# Reshaping a minibinder for MIS12

The target is the protein MIS12 homolog from Delphacidae.

Target sequence: MDEQIRRKLTREEYELQFFGFTHTMFNNYVRNLTIQEIKNSVTTLKDNLKRKYSEEIPEEELNFLGDRLLDLYMNSSKVPSSNIEKVIEECISVPDHVLLVEDEAYQRNQFPGVEVDELDKQIQELKCQAVKAKYMEMRLMEELAIIDLTVDLGKKKVNELKKKALVIKQKDKRNKELVDKLEATISSDLV

Starting minibinder: MLEEIKEEFKEDFSNFLESLIDEVAELFEDKGLDGEDFREKVEGYFDEAMEKFDEFQSELTEI

The predicted pose of the binder on its target:
């Protein structure tokens, strides 16, 4: 039990060092992205159903159908999401030789000798300081990776809002053109 | 009408999965990982997901 926890922590330390993020952080971001995309799809479908069937189906029944649709999407996405998370974990793996090289380099710097007691102590202190510095760097990189993923999610929402605003603006422009054409037609008929 | 609605749900779910896979692959490329390797590894799961969707959709409409 403690061995499994220690191996997970060591893997995540190397993932942070090698990639700048962990597979856990990446999977959390993808999970949040998946939930947001499901909500967007359900909203779009609900609006389409209202547009097509508003006179044939009462709005109360359309809202109930929307809730059933959300359940359908959430239940249907459980297995694909789990499979995607497993593939992400496989793709965000650190090669085993990278882990071994760091340990070997430390062991190769040790050598026997009469004068080496003071050097050995200095080497051990420097390694301890290096490990502490790497640990602090890992914690800071973890915080930065979370912020970066949150910013990316926010950028996608802003782009979706920009696309919606462009559609509304184009619709308003078309409506204005239709009104202008109608006014021109009325003015021509009066003459 | 029920058959048209079910087909629309199935098509949208298929598009949702493709969009999700594309977005994750793009995130891989943005972070310096191999997005094509990711697409290749998840390719087989797409058909399984569509099969599960049909199962759950049938359960919802039989009630």
């Amino acid at each position: 039990m403690d061995e499994q926890i220690r191996r997970k922590l060591t893997r995540e330390e190397y993932e942070l060092q090698f990639f700048g993020f962990t597979h856990t952080m990446f999977n959390n971001y993808v999970r949040n992205l998946t939930i947001q995309e499901i909500k967007n799809s359900v909203t779009t479908l609900k609006d389409n159903l209202k547009r097509k069937y508003s006179e044939e189906i009462p709005e109360e029944e359309l809202n109930f159908l929307g809730d059933r649709l959300l359940d359908l999407y959430m239940n249907s996405s459980k297995v694909p999401s789990s499979n995607i998370e497993k593939v992400i974990e496989e793709c965000i793996s650190v090669p085993d030789h990278v882990l071994l090289v760091e340990d070997e380099a430390y062991q190769r710097n040790q050598f026997p000798g009469v004068e080496v007691d003071e050097l050995d102590k200095q080497i051990q202190e420097l390694k301890c300081q290096a490990v502490k510095a790497k640990y602090m760097e890992m914690r800071l990189m973890e915080e930065l990776a979370i912020i970066d993923l949150t910013v990316d999610l926010g950028k996608k929402k802003v782009n979706e809002l920009k696309k919606k605003a462009l559609v509304i603006k184009q619709k308003d422009k078309r409506n204005k053109e239709l009104v202008d054409k109608l006014e021109a037609t009325i003015s021509s008929d009066l003459v | 009408m029920l058959e048209e609605i079910k087909e629309e749900f199935k098509e949208d779910f298929s598009n949702f999965l493709e969009s999700l896979i594309d977005e994750v692959a793009e995130l891989f490329e943005d972070k310096g990982l191999d997005g094509e390797d990711f697409r290749e590894k998840v390719e087989g799961y797409f058909d399984e997901a569509m099969e599960k969707f049909d199962e759950f959709q049938s359960e919802l409409t039989e009630i």

All structures here are computer models of binder and target, and every binding outcome is a prediction drawn from them, not a measurement.

## Trial 1: M1V, F28Y, A49Y

The predicted effect of M1V, F28Y and A49Y is strongly negative. In the starting design, Met1 rests on the target's Tyr53 and Ile57, Phe28 on its Phe26, Ile88 and Cys91, and Ala49 on its Pro80. The variant has no reliable bound model, so crowding at Pro80 or a hydroxyl among nonpolar neighbors can only be guesses. The starting design remains the template.

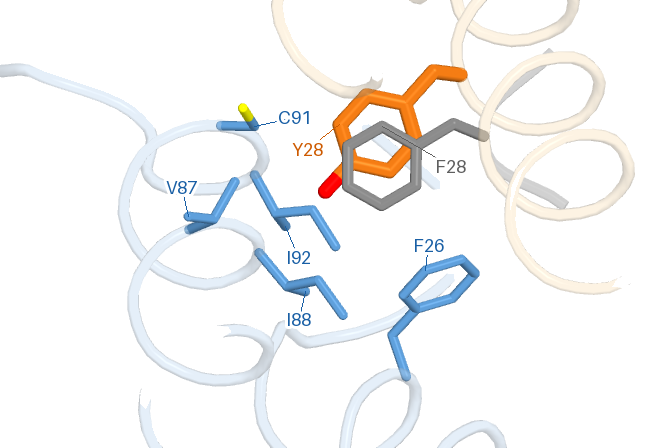
F28Y beside the target's Phe26, Ile88 and Cys91, with the old side chain gray, the new one orange and target residues blue. Dashes in these pictures mark polar contacts in a single prediction; only those that persist from model to model count as bonds in the text.

## Trial 2: I5V, L20A, A49G

I5V, L20A and A49G have a large negative predicted effect and are dropped. The binder's Ile5 normally meets the target's Leu49 and Tyr53, and Leu20 meets its Leu33 and Thr34. All three substitutions remove nonpolar surface, and glycine may loosen the second helix, but the variant's placement is too uncertain to tell.

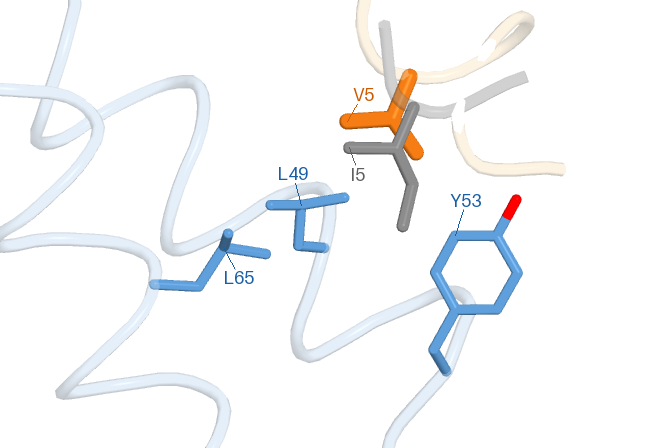
I5V, overlaid on the template's pose, near the target's Leu49 and Tyr53.

## Trial 3: D12N, A49V, F53D

With D12N, A49V and F53D, the predicted effect is negative and the template stays. Its Asp12 hydrogen bonds to the target's Tyr73, while Phe53 covers target residues Leu72, Tyr73 and Ser76. A charge probably suits that partly greasy patch poorly, though no dependable complex emerges to check.

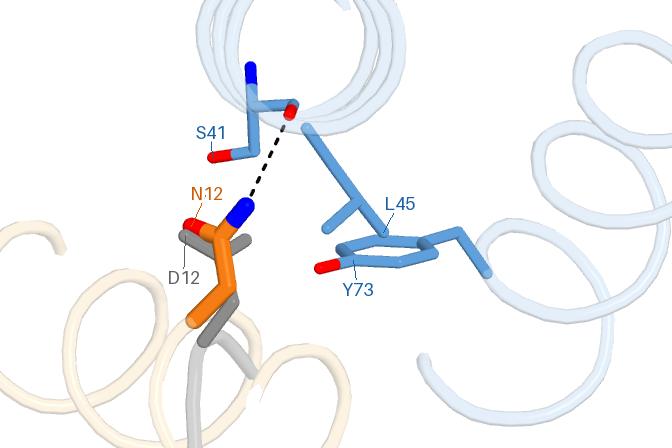
D12N near the target's Ser41, Leu45 and Tyr73.

## Trial 4: F13Y, F38N, K41R

F13Y, F38N and K41R together are strongly negative in the prediction and are discarded. The template's Phe13 sits against the target's Tyr73 and Ser76, Phe38 against its Ile84 and Val87, and Lys41 against Val87 too. Asparagine would cover those aliphatic side chains poorly, but without a trustworthy model no single substitution can be blamed.

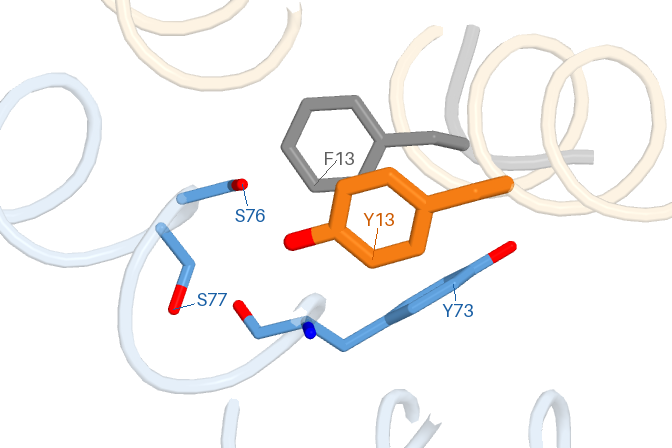
F13Y, overlaid on the template's pose, with the target's Tyr73, Ser76 and Ser77.

## Trial 5: E23K, F28L, D30E

The predicted effect of E23K, F28L and D30E is positive, and all three enter the template. The binder's Glu23 formed a salt bridge with the target's Lys156 but sat close to its like-charged Glu37. Lys23 pairs with Glu37 instead, plausibly turning repulsion into attraction.

The smaller Leu28 keeps the target's Phe26 while releasing Ile88 and Cys91, and Glu30 makes no lasting contact. Elsewhere, the binder's Lys41 gains a salt bridge with the target's Glu90.

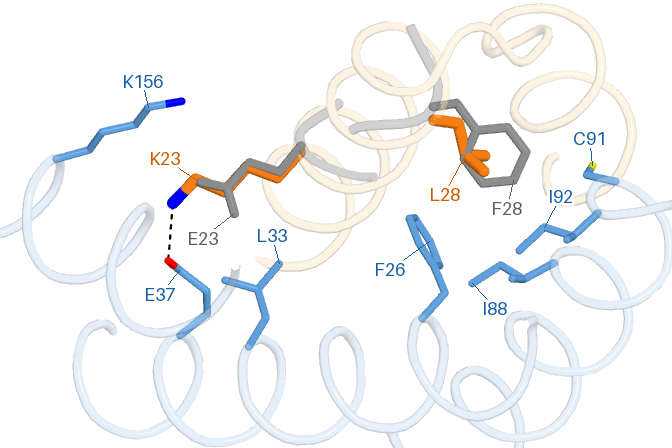
F28L and E23K with the target's Phe26, Glu37, Ile88 and Lys156.

## Trial 6: F9V, L60M

F9V and L60M give a positive predicted effect and carry forward. Val9 keeps the target's Leu45 and Leu69 but no longer reaches its Leu49, so an aromatic ring seems unnecessary here. Like the leucine it replaces, Met60 lies against the target's Arg68 and Leu72, and it adds a backbone hydrogen bond with Arg68. Either substitution could account for the gain.

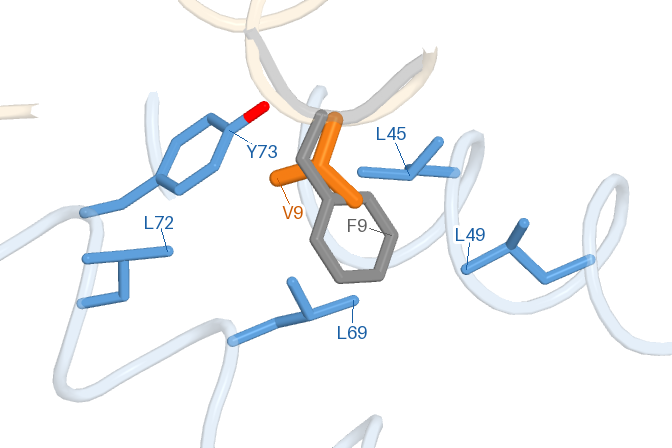
F9V among the target's Leu45, Leu49 and Leu69.

## Trial 7: F13L, F16M, L17W

For F13L, F16M and L17W, the predicted effect is negative, leaving the template unchanged. Leu13 still touches the target's Tyr73 but loses the backbone hydrogen bond to it and the contact with Ser76. Met16 adds the target's Tyr73 to its neighbors Glu37, Ile38 and Ser41, and Trp17 spreads from the target's Pro80 to Ser77 and Ile84. The extra contacts apparently fail to offset the losses, which include the hydrogen bond from the binder's Met60.

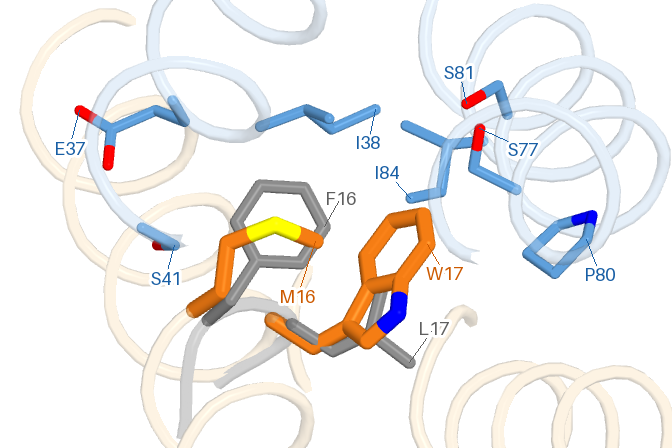
F16M and L17W near the target's Glu37, Ile38, Pro80 and Ile84.

## Trial 8: L20V, F53T, F56I

L20V, F53T and F56I come out negative in the prediction and are set aside. Val20 leaves the target's Leu33 and Thr34 for Glu37, and Thr53 loses steady contact altogether. Ile56 shifts from the target's Asn75 and Ser76 onto the Leu72, Tyr73 and Ser76 patch that Phe53 covered, but may be a poor stand-in for that ring.

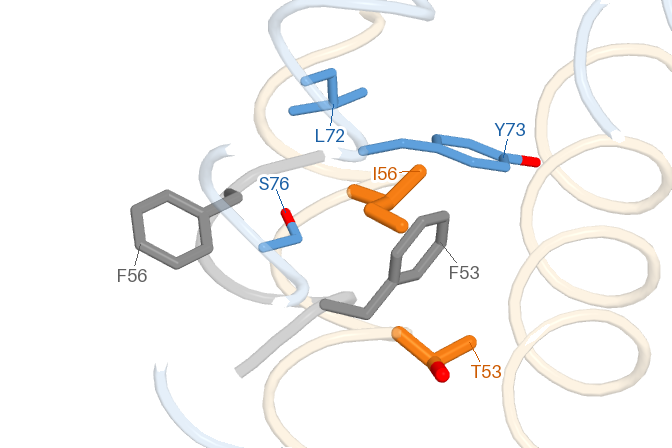
F56I and F53T by the target's Leu72, Tyr73 and Ser76, with the template overlaid on the new pose.

## Trial 9: F13Y, V24I, L27K

Combining F13Y, V24I and L27K has a positive predicted effect, and the variant becomes the template. Tyr13 preserves the phenylalanine's contacts and adds hydrogen bonds to the target's Ser77 and the backbone of Ser76 and Ser77, a good use for a hydroxyl. F13Y also appeared in trial 4, so that result probably reflects its companions or the earlier template.

Ile24 keeps the target's Val30 and trades Ile88 for Phe26 and Ile84. Lys27 lies on the target's Phe26 and Tyr29, as leucine did.

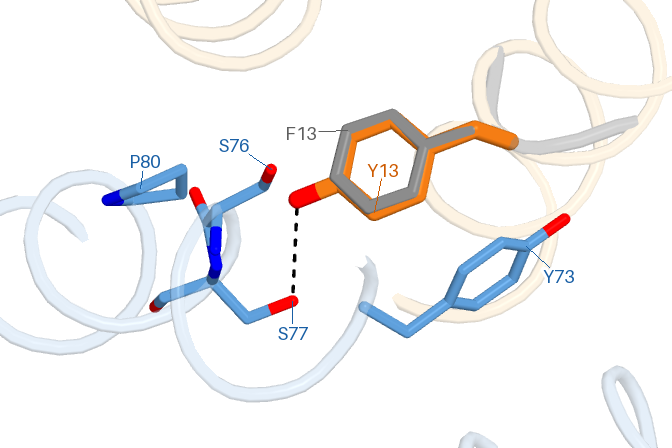
F13Y beside the target's Tyr73, Ser76, Ser77 and Pro80.

## Trial 10: Y13L, L20R, F56L

The prediction for Y13L, L20R and F56L is sharply negative, and none is kept. Leucine cannot reproduce the side-chain hydrogen bonding of the binder's Tyr13, and Arg20 brings a bulky, charged group to a position facing the target's Leu33 and Thr34. Both are plausible costs, but no reliable complex is available to confirm them.

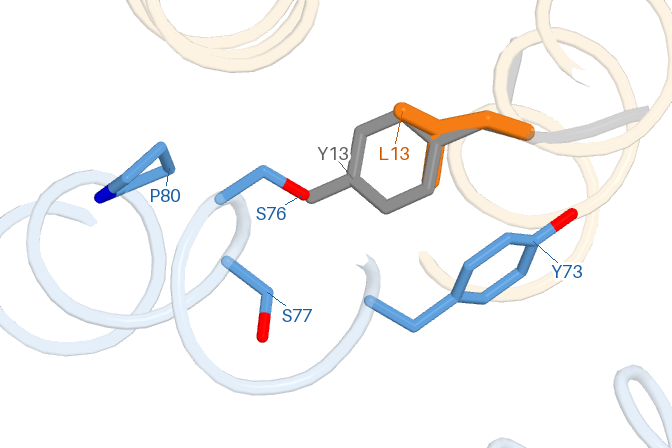
Y13L near the target's Tyr73, Ser76 and Ser77.

## Trial 11: E8D, F56E, I63S

E8D, F56E and I63S yield a positive predicted effect and join the template. The shorter Asp8 stops packing against the target's Lys52 but keeps their salt bridge and gains a hydrogen bond to the target's Tyr53. Glu56 retains phenylalanine's contacts with the target's Asn75 and Ser76, polar neighbors that may suit it. Ser63, like isoleucine, only grazes the target's Arg68.

The binder's Lys27 also gains a salt bridge with the target's Asp152, although the binder's like-charged Glu30 now sits near that aspartate too.

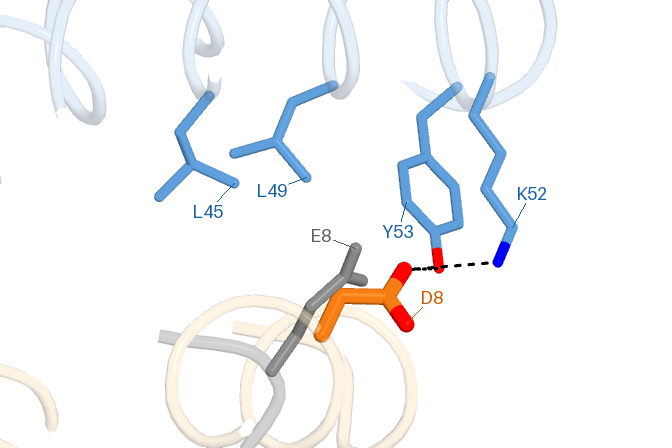
E8D with the target's Lys52 and Tyr53.

## Trial 12: M1L, D12S, K31L

The predicted effect is negative for M1L, D12S and K31L, so the template holds. Leu1 gains contact with the target's Tyr53, Glu56 and Ile57, and Ser12 preserves aspartate's contacts with its Leu45 and Tyr73. Leu31 adds the target's Phe26 to Phe21 but gives up the salt bridge to Asp148. The binder's Lys27 also loses its bridge to the target's Asp152, so weaker charge pairing may contribute.

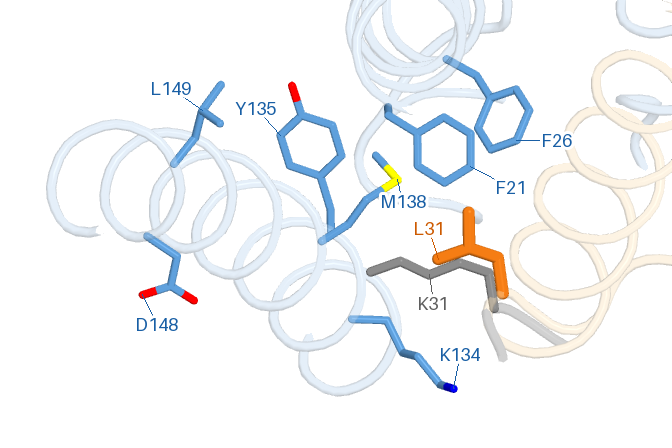
K31L near the target's Phe21, Phe26 and Asp148.

## Trial 13: S14E, K31L, T61M

S14E, K31L and T61M are about neutral in predicted effect and are not adopted. Glu14 has no stable target contact, and Met61 only brushes the target's Leu65. Leu31 again reaches the target's Phe26, and the same two salt bridges vanish. Their loss alone therefore seems insufficient to explain trial 12, and the contacts leave the difference unresolved.

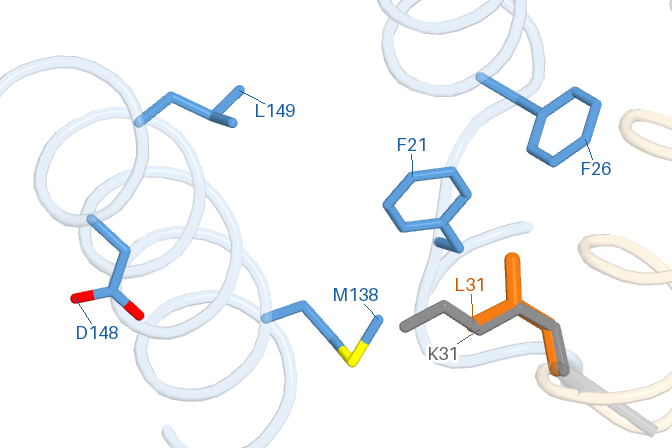
K31L with the target's Phe21, Phe26, Asp148 and Leu149.

## Trial 14: E4P, D12P, I24E

E4P, D12P and I24E have a strongly negative predicted effect and are rejected. The variant cannot be placed with confidence, but chemistry suggests reasons. Two prolines may disrupt the binder's first helix, and Glu24 puts a charge where isoleucine nestled among the target's Phe26, Val30 and Ile84.

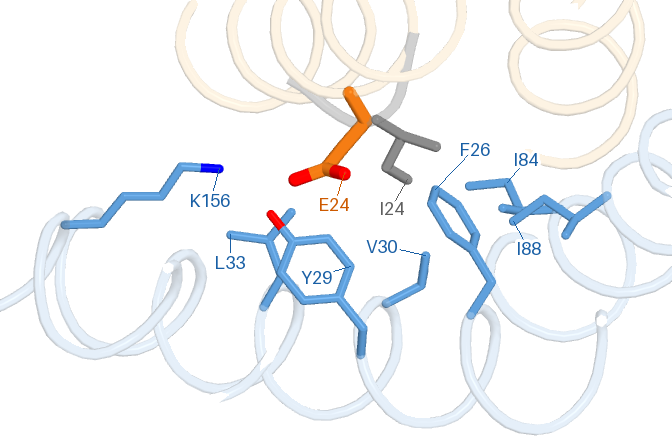
I24E, overlaid on the template's pose, among the target's Phe26, Val30 and Ile84.

## Trial 15: V9R, V42L, F53Y

For V9R, V42L and F53Y, the predicted effect is large and negative, and the template stands. Arg9 still contacts the target's Leu45 and Leu69, probably an unfavorable setting for a charge. Leu42 moves from the target's Val87 to Asn83 and Ile84, while Tyr53 keeps phenylalanine's contacts. The binder's Asp8 and Tyr13 also lose hydrogen bonds to the target's Tyr53 and Tyr73, respectively.

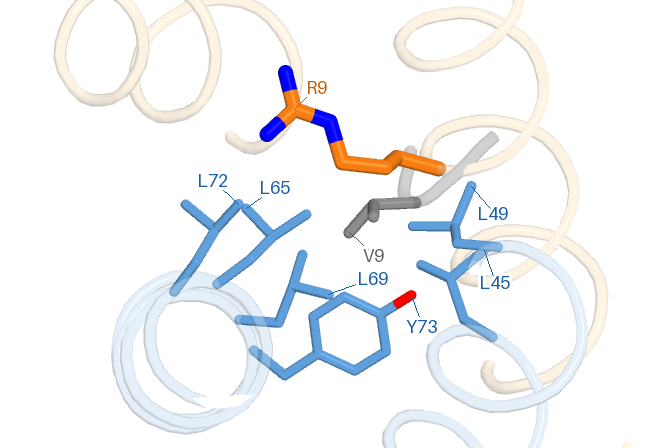
V9R among the target's Leu45, Leu49 and Leu69.

## Trial 16: E4K, F16I, E48I

E4K, F16I and E48I prove negative in the prediction and are left out. Lys4 settles against the target's Tyr53, and Ile48 only skims its Val79. Ile16 keeps the target's Ser41 and reaches Tyr73 but loses Glu37 and Ile38, perhaps because it is shorter than phenylalanine. The backbone hydrogen bond between the binder's Tyr13 and the target's Tyr73 also disappears.

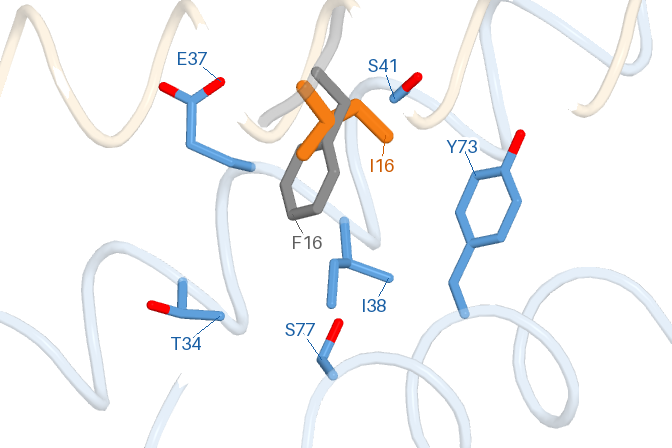
F16I near the target's Glu37, Ile38, Ser41 and Tyr73.

## What this target wants

The best design is the template from trial 11, which has a confidently modeled interface and is predicted to bind far better than the start.

Final minibinder: MLEEIKEDVKEDYSNFLESLIDKIAEKLEEKGLDGEDFREKVEGYFDEAMEKFDEEQSEMTES

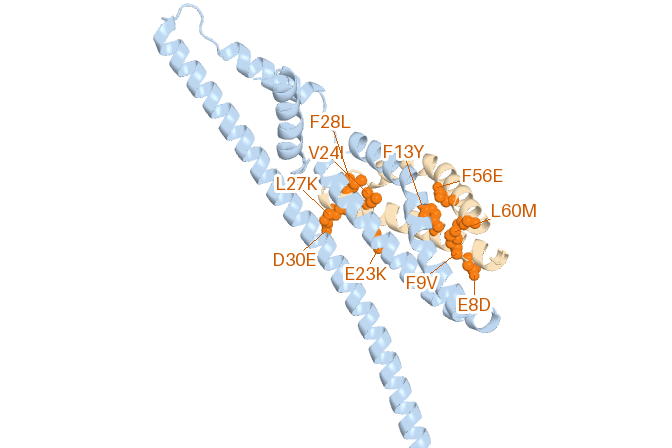
The final complex, with the target pale blue, the binder pale orange and side chains that differ from the start as orange spheres.

Because substitutions came in groups, these preferences are inferences. The predictions favor a nonpolar core along both binder helices. On the first, Val9 meets the target's Leu45 and Leu69, Phe16 its Ile38, Leu20 its Leu33, and Ile24 and Leu28 its Phe26. On the second, Phe38 covers the target's Ile84 and Val87, a small Ala49 faces its Pro80, and Phe53 and Met60 share its Leu72.

Around that core, the models favor well-matched polar groups. The binder's Tyr13 combines a ring against the target's Tyr73 with hydrogen bonds around Ser77, and position 56 accepts glutamate. The binder's Asp8 pairs with the target's Lys52, while lysines 23, 27, 31 and 41 pair with its Glu37, Asp152, Asp148 and Glu90, though the bridges from 27 and 31 appear less essential.

The predictions argue against charges at binder positions 9, 20, 24 and 53, prolines in the first helix, and replacing the rings at 13, 16, 38 and 53 with nonaromatic side chains.